# A minibinder against a CheW-like domain-containing protein

The starting design is a 63-residue minibinder that lays a strand and a helix against a CheW-like domain-containing protein from unclassified Acidobacteriota. All structures and binding outcomes here are computed predictions, and experiments might show something different.

Target sequence, possibly one domain of the protein: MDAPAPETRESGTGSPGARCILAFTLETQEFGLPLDAIVEIIAHGHVTPVPHPEPAIEGILPLRGRMVTLLNLRRLLDRPEREAGSSAQIIVTETSGDLLGLVVDTVTRVMTTSAIPEPLERVAGLDGAGPFEGTVRSGDGRMILLDLPAILRGLE

Starting binder: MKLIVIRVLRSEASPEQLSRYRALIAEINAEGVPARMEFEGDYVTFSVTPESMQRVLEEINKN

Structure prediction before any mutation:
Amino acid sequence: MDAPAPETRESGTGSPGARCILAFTLETQEFGLPLDAIVEIIAHGHVTPVPHPEPAIEGILPLRGRMVTLLNLRRLLDRPEREAGSSAQIIVTETSGDLLGLVVDTVTRVMTTSAIPEPLERVAGLDGAGPFEGTVRSGDGRMILLDLPAILRGLE
Amino acid sequence: MKLIVIRVLRSEASPEQLSRYRALIAEINAEGVPARMEFEGDYVTFSVTPESMQRVLEEINKN
Repeated sequence: MDAPAPETRESGTGSPGARCILAFTLETQEFGLPLDAIVEIIAHGHVTPVPHPEPAIEGILPLRGRMVTLLNLRRLLDRPEREAGSSAQIIVTETSGDLLGLVVDTVTRVMTTSAIPEPLERVAGLDGAGPFEGTVRSGDGRMILLDLPAILRGLE
Repeated sequence: MKLIVIRVLRSEASPEQLSRYRALIAEINAEGVPARMEFEGDYVTFSVTPESMQRVLEEINKN
């Protein structure tokens, strides 16, 4: 059946505030970002190094005729480097037409939450203007939600 | 509806892992949910719905 998807927007009850979040880890801490910002998830492979004033920028990844800046989140958040030989993954995001690849340890799952993010207390090595929207409960702990627009502004 | 692309390195996937990937994609398709797995260059490329991402990521992360 190839009927068009029903677009009964009305019931436009709209979303009840639920959000789909892509979860990933750095070390043991779970982080998240909006699923609708994700373009692609790629195993971290060879990267073309590019000099940049921001030490957290690892290089670039060409992707279908566009260039994706690769931001190493461990470095951005002042976490220890990954062990040599360990795997990493790249989350390619798009925000307002800008592509950004986030290098993370492991992309783990998708979750849905309707919780309103709570303020983040300072995380070691980060200031209060860090790139975080806040935290939400996730299992027995809390997931830190990234603020992609803030990350992009910090890279100018 | 919308498919999310996930790429893993082919050189890091054993034949047994590829078999598990194929079986998982087949299970998802048998449930009537769109999912694909293809080889593209050095990658095994998955195209899956957001609802299926966790199952696929779990299988990938077993590597």

The binder's first strand pairs with a target strand, with backbone hydrogen bonds from V5 to target I41 and from R7 to target I41 and A43. On the binder's second helix, P50, M53, Q54 and L57 rest against a mostly nonpolar surface made of target L22, L35, V107, R109 and V110. Each step tries one or more swaps on the working design, the best one so far.

## The paired strand and the second helix

Step 1 swaps R to Y at position 7 and Q to K at position 54. Binder R7 forms a salt bridge with target E40 but lies near the like charge of target R64, while Q54 rests on target R109. On this prediction, the pair would leave binding about the same, and it is not kept. Y7 lies against target E40 and I42 and hydrogen-bonds to R64, and K54 still meets target R109. The new contacts may simply offset the lost salt bridge.

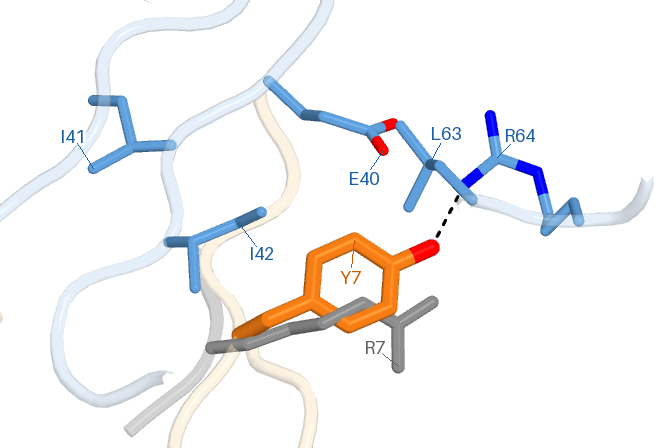
R to Y at position 7, with the old side chain gray, the new one orange, and target residues including E40, I42 and R64 blue. Only one of the repeated predictions is pictured each time, with dashes for its possible hydrogen bonds; the text counts only contacts that most of the models share.

Step 2 swaps N to R at position 61, where the asparagine hydrogen-bonds to the backbone of target V107. This swap is predicted to favor binding, and R61 joins the working design. The arginine lies against target T108. Elsewhere, binder K2, V5 and Q54 gain hydrogen bonds to the backbone of target D36, V39 and V110, respectively, while I6 leaves target I41. The longer side chain may help the whole binder seat better.

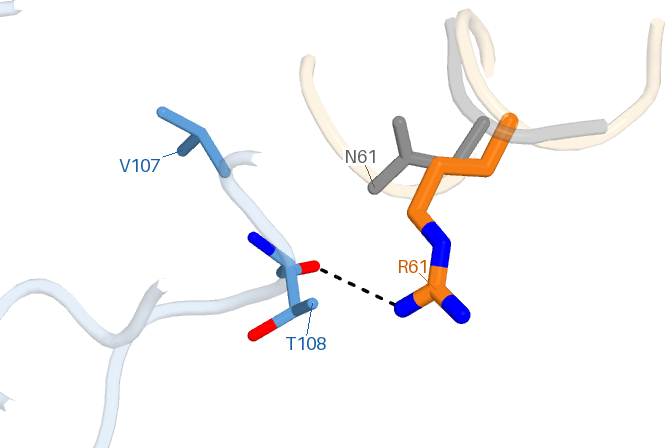
N to R at position 61 beside target V107 and T108, with the old binder overlaid on the new pose.

Step 3 swaps M to Q at position 53, L to V at position 57 and R to E at position 61. M53 touches target L35, L57 touches target V107 and R109, and R61 touches target T108. Swapped into the working design, these changes severely impair predicted binding and are dropped. The binder can no longer be placed reliably. Added polarity, a shorter side chain and a reversed charge could each disturb the helix face, and their effects cannot be separated.

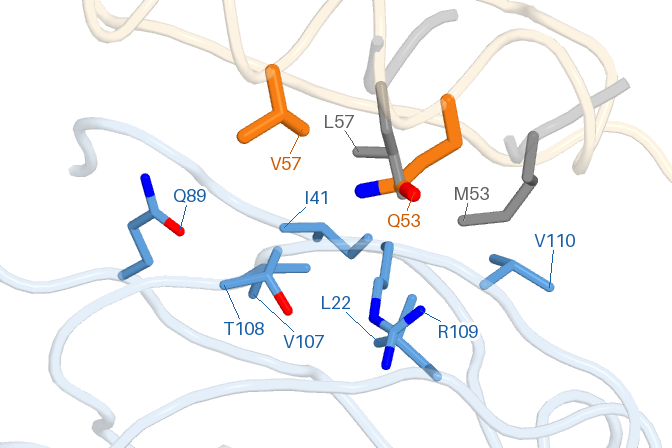
M to Q at position 53 and L to V at position 57, with target residues including L22, I41, V107 and V110.

Step 4 swaps P to L at position 50, E to I at position 58 and R to W at position 61. P50 sits on target L35 and R61 on target T108, while E58 has no lasting contact. With these installed, the binder is expected to prove far inferior, so the working design stands. Its position on the target is again uncertain. The bulky nonpolar replacements may fit poorly, but no single swap can be blamed.

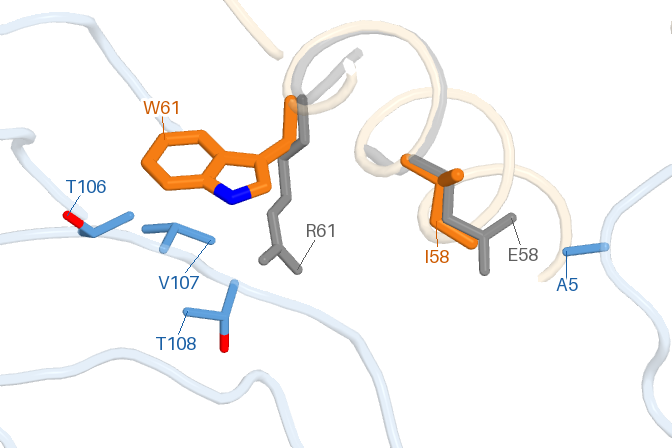
R to W at position 61 and E to I at position 58, overlaid on the earlier pose, with target A5, T106, V107 and T108.

## The first helix, the sheet and the helical face

Step 5 swaps E to R at both positions 31 and 58, where neither glutamate steadily touches the target. On this prediction, the swaps would make binding much weaker, and they are discarded. The arginines find no steady partner either, and binder V5 loses its backbone bond to target V39. The large shift toward positive charge may matter, but the contacts do little to explain the loss.

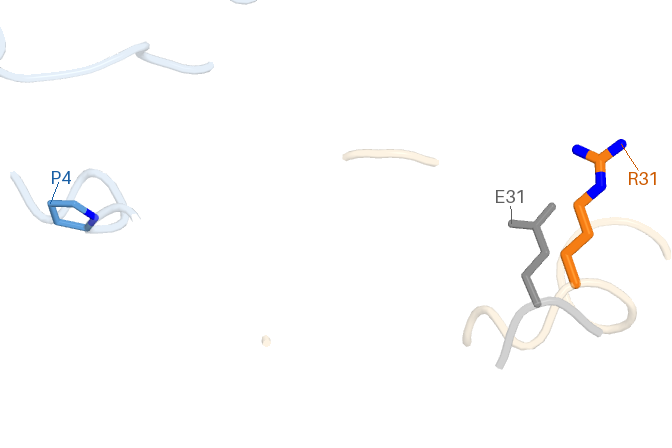
E to R at position 31, shown with target P4.

Step 6 swaps Y to R at position 43, in the binder's third strand. The tyrosine leans on target I42 and hydrogen-bonds to the backbone of target A43. This swap strongly disfavors binding in the model, so Y43 stays. R43 only grazes target I42, and the binder's bonds to target D36, V39 and A43 from K2, V5 and position 43 disappear. The aromatic ring probably covers the isoleucine and braces the strand pairing better than a flexible, charged side chain can.

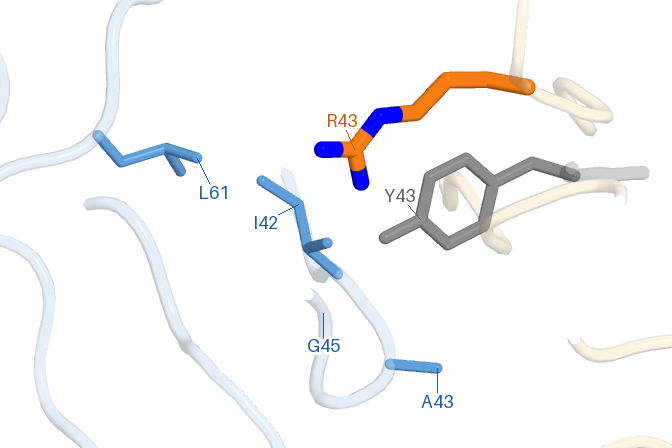
Y to R at position 43, with target I42, A43, G45 and L61.

Step 7 swaps L to Y at position 9 and L to M at position 57. L9 contacts target A43, and L57 contacts target V107 and R109. In the working design, these changes do not appreciably alter predicted binding, and they are left out. The binder shifts, bringing Y9 onto target G45 and H46 and M57 onto target I41. Gains such as a hydrogen bond from binder E12 to target H46 appear to balance lost bonds to target D36 and V39.

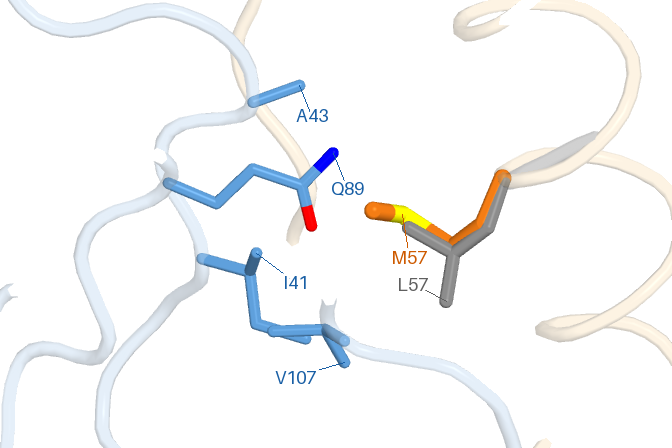
L to M at position 57 with target I41, A43, Q89 and V107, the old binder overlaid on the new pose.

Step 8 swaps E to V at position 27, a first-helix site without a regular target partner. With valine installed, the binder is predicted to be about equivalent, and E27 stays. V27 also makes no steady contact, which likely explains the indifference.

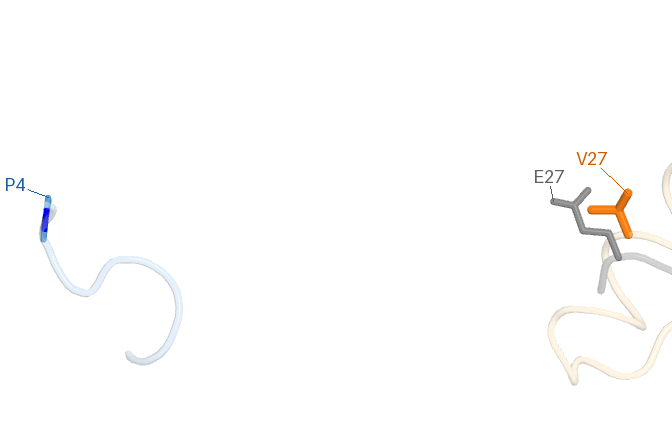
E to V at position 27, shown with target P4.

Step 9 swaps E to D at position 27, shortening the same unengaged side chain while keeping its charge. On this prediction, binding would be essentially no different, and the swap is not kept. D27 stays out of the interface too, suggesting that charge at this site matters little.

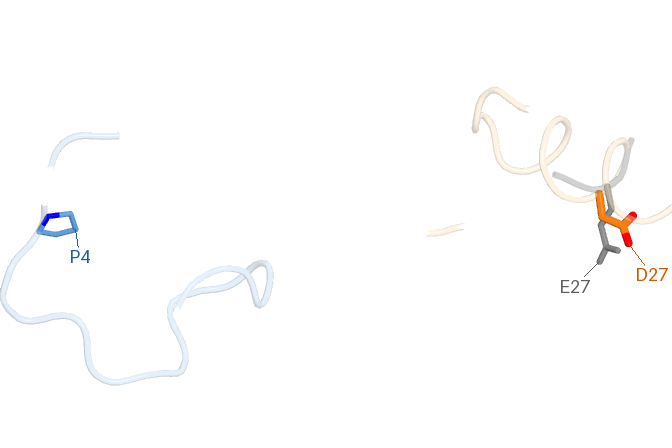
E to D at position 27, shown with target P4.

Step 10 swaps V to N at position 5 and L to F at position 57. V5 pairs with the backbone of target V39 and I41 and touches target E40, while L57 lies on target V107 and R109. Together the swaps are predicted to strongly disfavor binding, and both are dropped. The binder shifts, N5 keeps only the bond to target I41, and F57 meets target I41, Q89 and V107. Binder K2 loses its bonds to target D36 and I38. Asparagine suits a strand less well than valine, and the larger ring may displace the helix, so either could contribute.

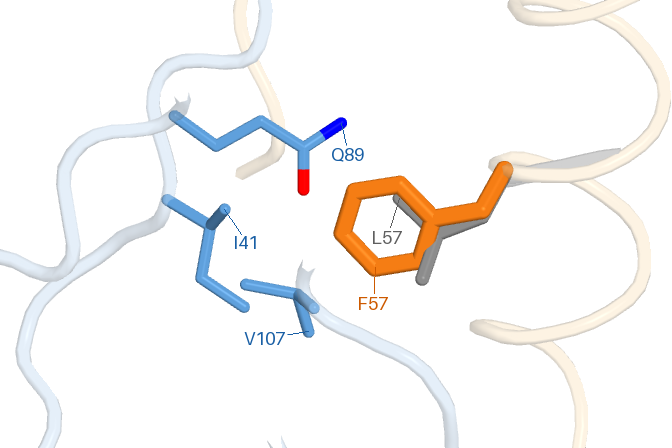
L to F at position 57 with target I41, Q89 and V107, the old binder overlaid on the new pose.

Step 11 swaps L to Y at position 9 and Q to E at position 54. L9 touches target A43, and Q54 rests on target R109 while hydrogen-bonding to the backbone of target V110. Swapped into the working design, the pair impairs modelled binding and is set aside. Y9 reaches target G45. E54 stays against target R109 but forms no salt bridge and loses the backbone bond. Glutamate lacks the amide's hydrogen-bond donor, a plausible cause, although this swap is not tested alone.

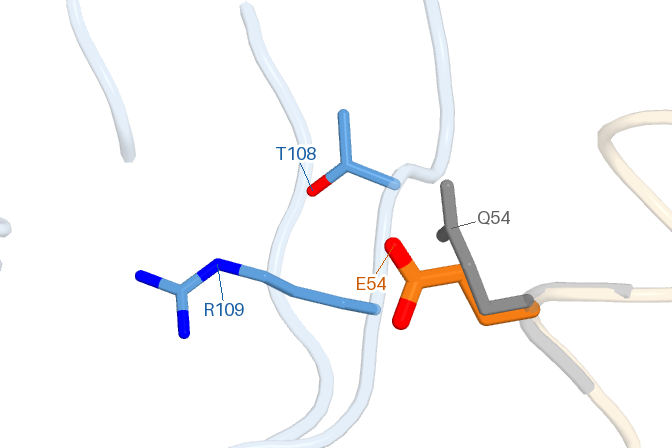
Q to E at position 54 beside target T108 and R109, with the old binder overlaid on the new pose.

Step 12 swaps V to E at position 5, Y to R at position 43 and E to H at position 58. V5 pairs with target V39 and I41, Y43 engages target I42 and A43, and E58 has no steady partner. With these installed, the binder is expected to prove far inferior, and none is kept. E5 gains a salt bridge to target R64, but sits near the like charge of target E40 and loses the bond to target V39. Neither R43 nor H58 holds a contact. R43 alone is already very costly in step 6, so the share of the other swaps is unknown.

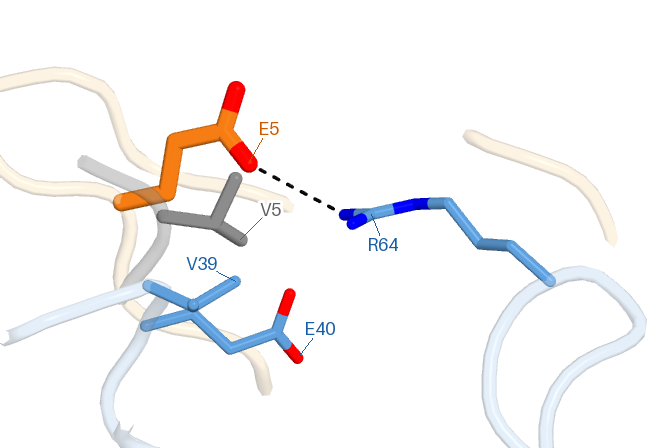
V to E at position 5, with target V39, E40 and R64.

## The charged patch beside the paired strand

Step 13 swaps R to K at position 7 and K to R at position 62. R7 bridges to target E40 and touches target I42, close to target R64, while K62 has no lasting contact. On this prediction, the swaps would make binding stronger, and both enter the working design. K7 keeps the salt bridge and backbone pairing and lies against target E40 and I42, with no close approach to R64 in this structure. Binder R62 stays unengaged. Reduced repulsion is a possible reason, though neither swap is isolated.

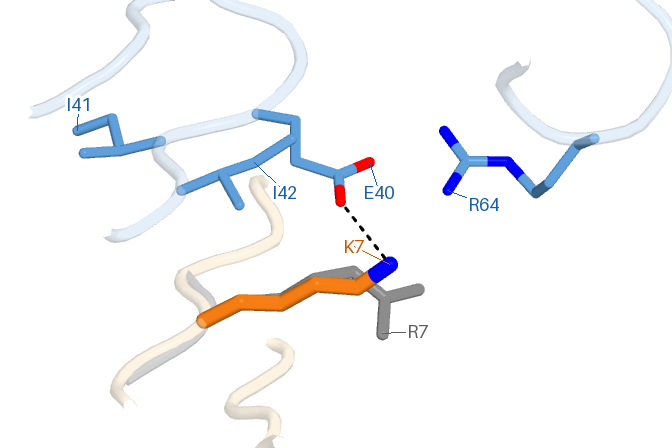
R to K at position 7, with target E40, I41, I42 and R64.

Step 14 swaps K to R at position 7 and R to N at position 61. K7 sits on target E40 and I42, and R61 on target T108. Restoring these starting residues strongly disfavors predicted binding, so K7 and R61 remain. R7 again approaches target R64, N61 hydrogen-bonds to target Q89, and binder K2 loses its bond to target D36. This variant differs from the start only by R62, which suggests that R62 alone does not account for the earlier gains.

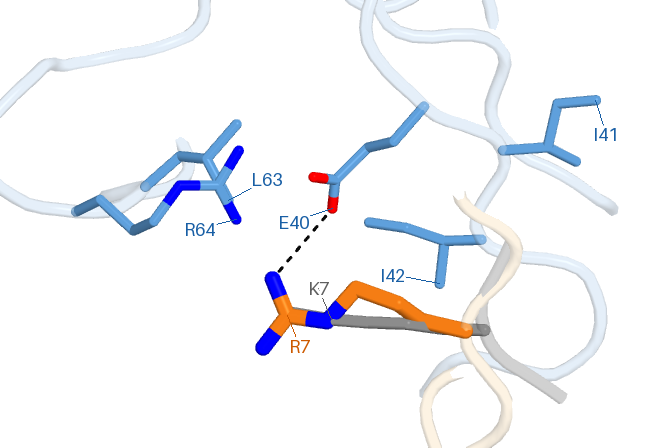
K to R at position 7, with target residues including E40, I42 and R64.

## The N-terminal loop and the nonpolar patch

Step 15 swaps K to W at position 2, where the lysine hydrogen-bonds to the backbone of target D36 and I38. Placed in the working design, tryptophan is predicted to impair binding and is not kept. W2 finds no stable contact, and the binder shifts, losing contacts from V5, Y43 and P50 to target V39, I42 and L35, respectively. A long, flexible hydrogen-bond donor seems to anchor this end of the strand.

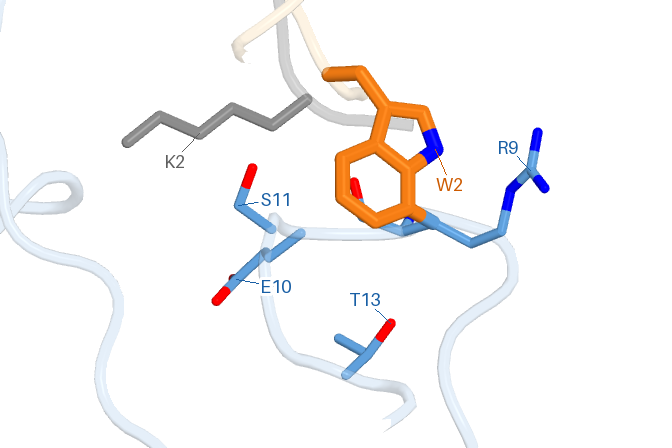
K to W at position 2 with target R9, E10, S11 and T13, the old binder overlaid on the new pose.

Step 16 swaps Q to N at position 54, where the glutamine touches target R109 and bonds to the backbone of target V110. With asparagine installed, the binder is expected to prove about equivalent, and Q54 stays. N54 preserves both interactions, and it and M53 now rest against target V110. Either amide apparently reaches far enough.

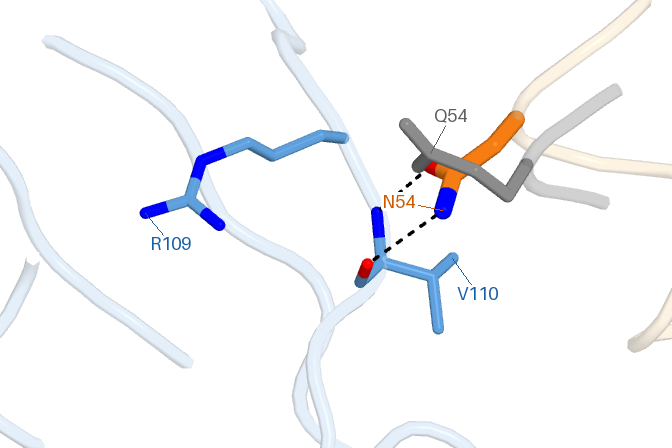
Q to N at position 54, with target R109 and V110.

Step 17 swaps K to R at position 2, L to K at position 9 and M to L at position 53. K2 bonds to the backbone of target D36 and I38. In the working design, L9 only brushes target A43, and M53 lies loosely by target L22, L35, I41 and V110. On this prediction, the swaps would make binding stronger, and all are kept. R2 bonds to the backbone of target L35 and I38 and rests on D36. K9 meets target A43 and bonds to the backbone of H44, while L53 settles onto target I41 and V110. Closer contact at each site may help, but the credit cannot be divided.

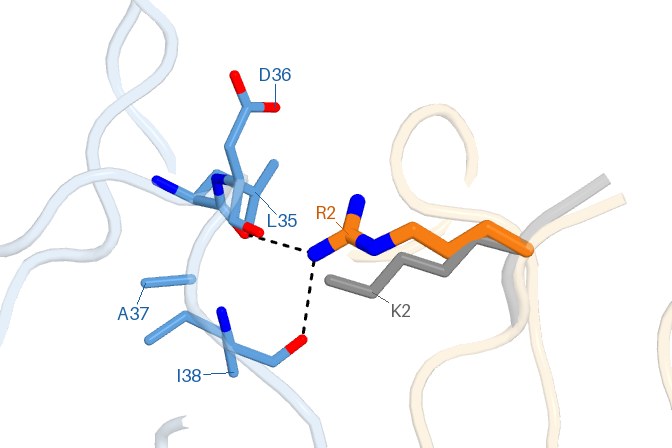
K to R at position 2, with target L35, D36, A37 and I38.

## The whole interface

The best design carries R2, K7, K9, L53, R61 and R62, from steps 2, 13 and 17. It is predicted to bind far better than the start, and its interface is modelled with confidence.

Final binder: MRLIVIKVKRSEASPEQLSRYRALIAEINAEGVPARMEFEGDYVTFSVTPESLQRVLEEIRRN

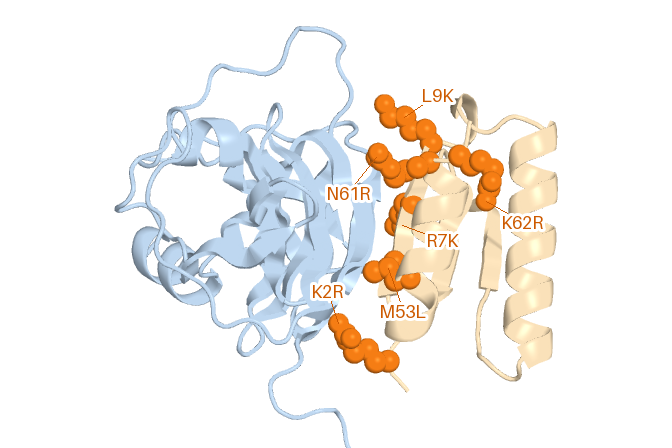
The final complex, with the target pale blue, the binder pale orange and side chains that differ from the start as orange spheres.

The predictions favor a binder strand paired with the backbone of target V39, I41 and A43. That strand does best with strand-friendly valine at position 5 and lysine at 7, which bridges to target E40, although target R64 is again nearby in the final structure. Long hydrogen-bond donors at binder positions 2 and 9 hold the target backbone at either end, and tyrosine at 43 covers target I42.

On the binder's helix, the favored design has nonpolar P50, L53 and L57 against target L35, I41, V107 and V110, an amide at 54 for the backbone of target V110, and arginine at 61 against target T108. Binder position 27 tolerates both replacements tried.

The predictions argue against tryptophan at binder position 2 and arginine at 43, each unfavorable alone. Evidence from combined swaps also counsels against polar or acidic residues at 5, glutamate at 54, arginines at both 31 and 58, and replacing R61 together with the helix's nonpolar contacts.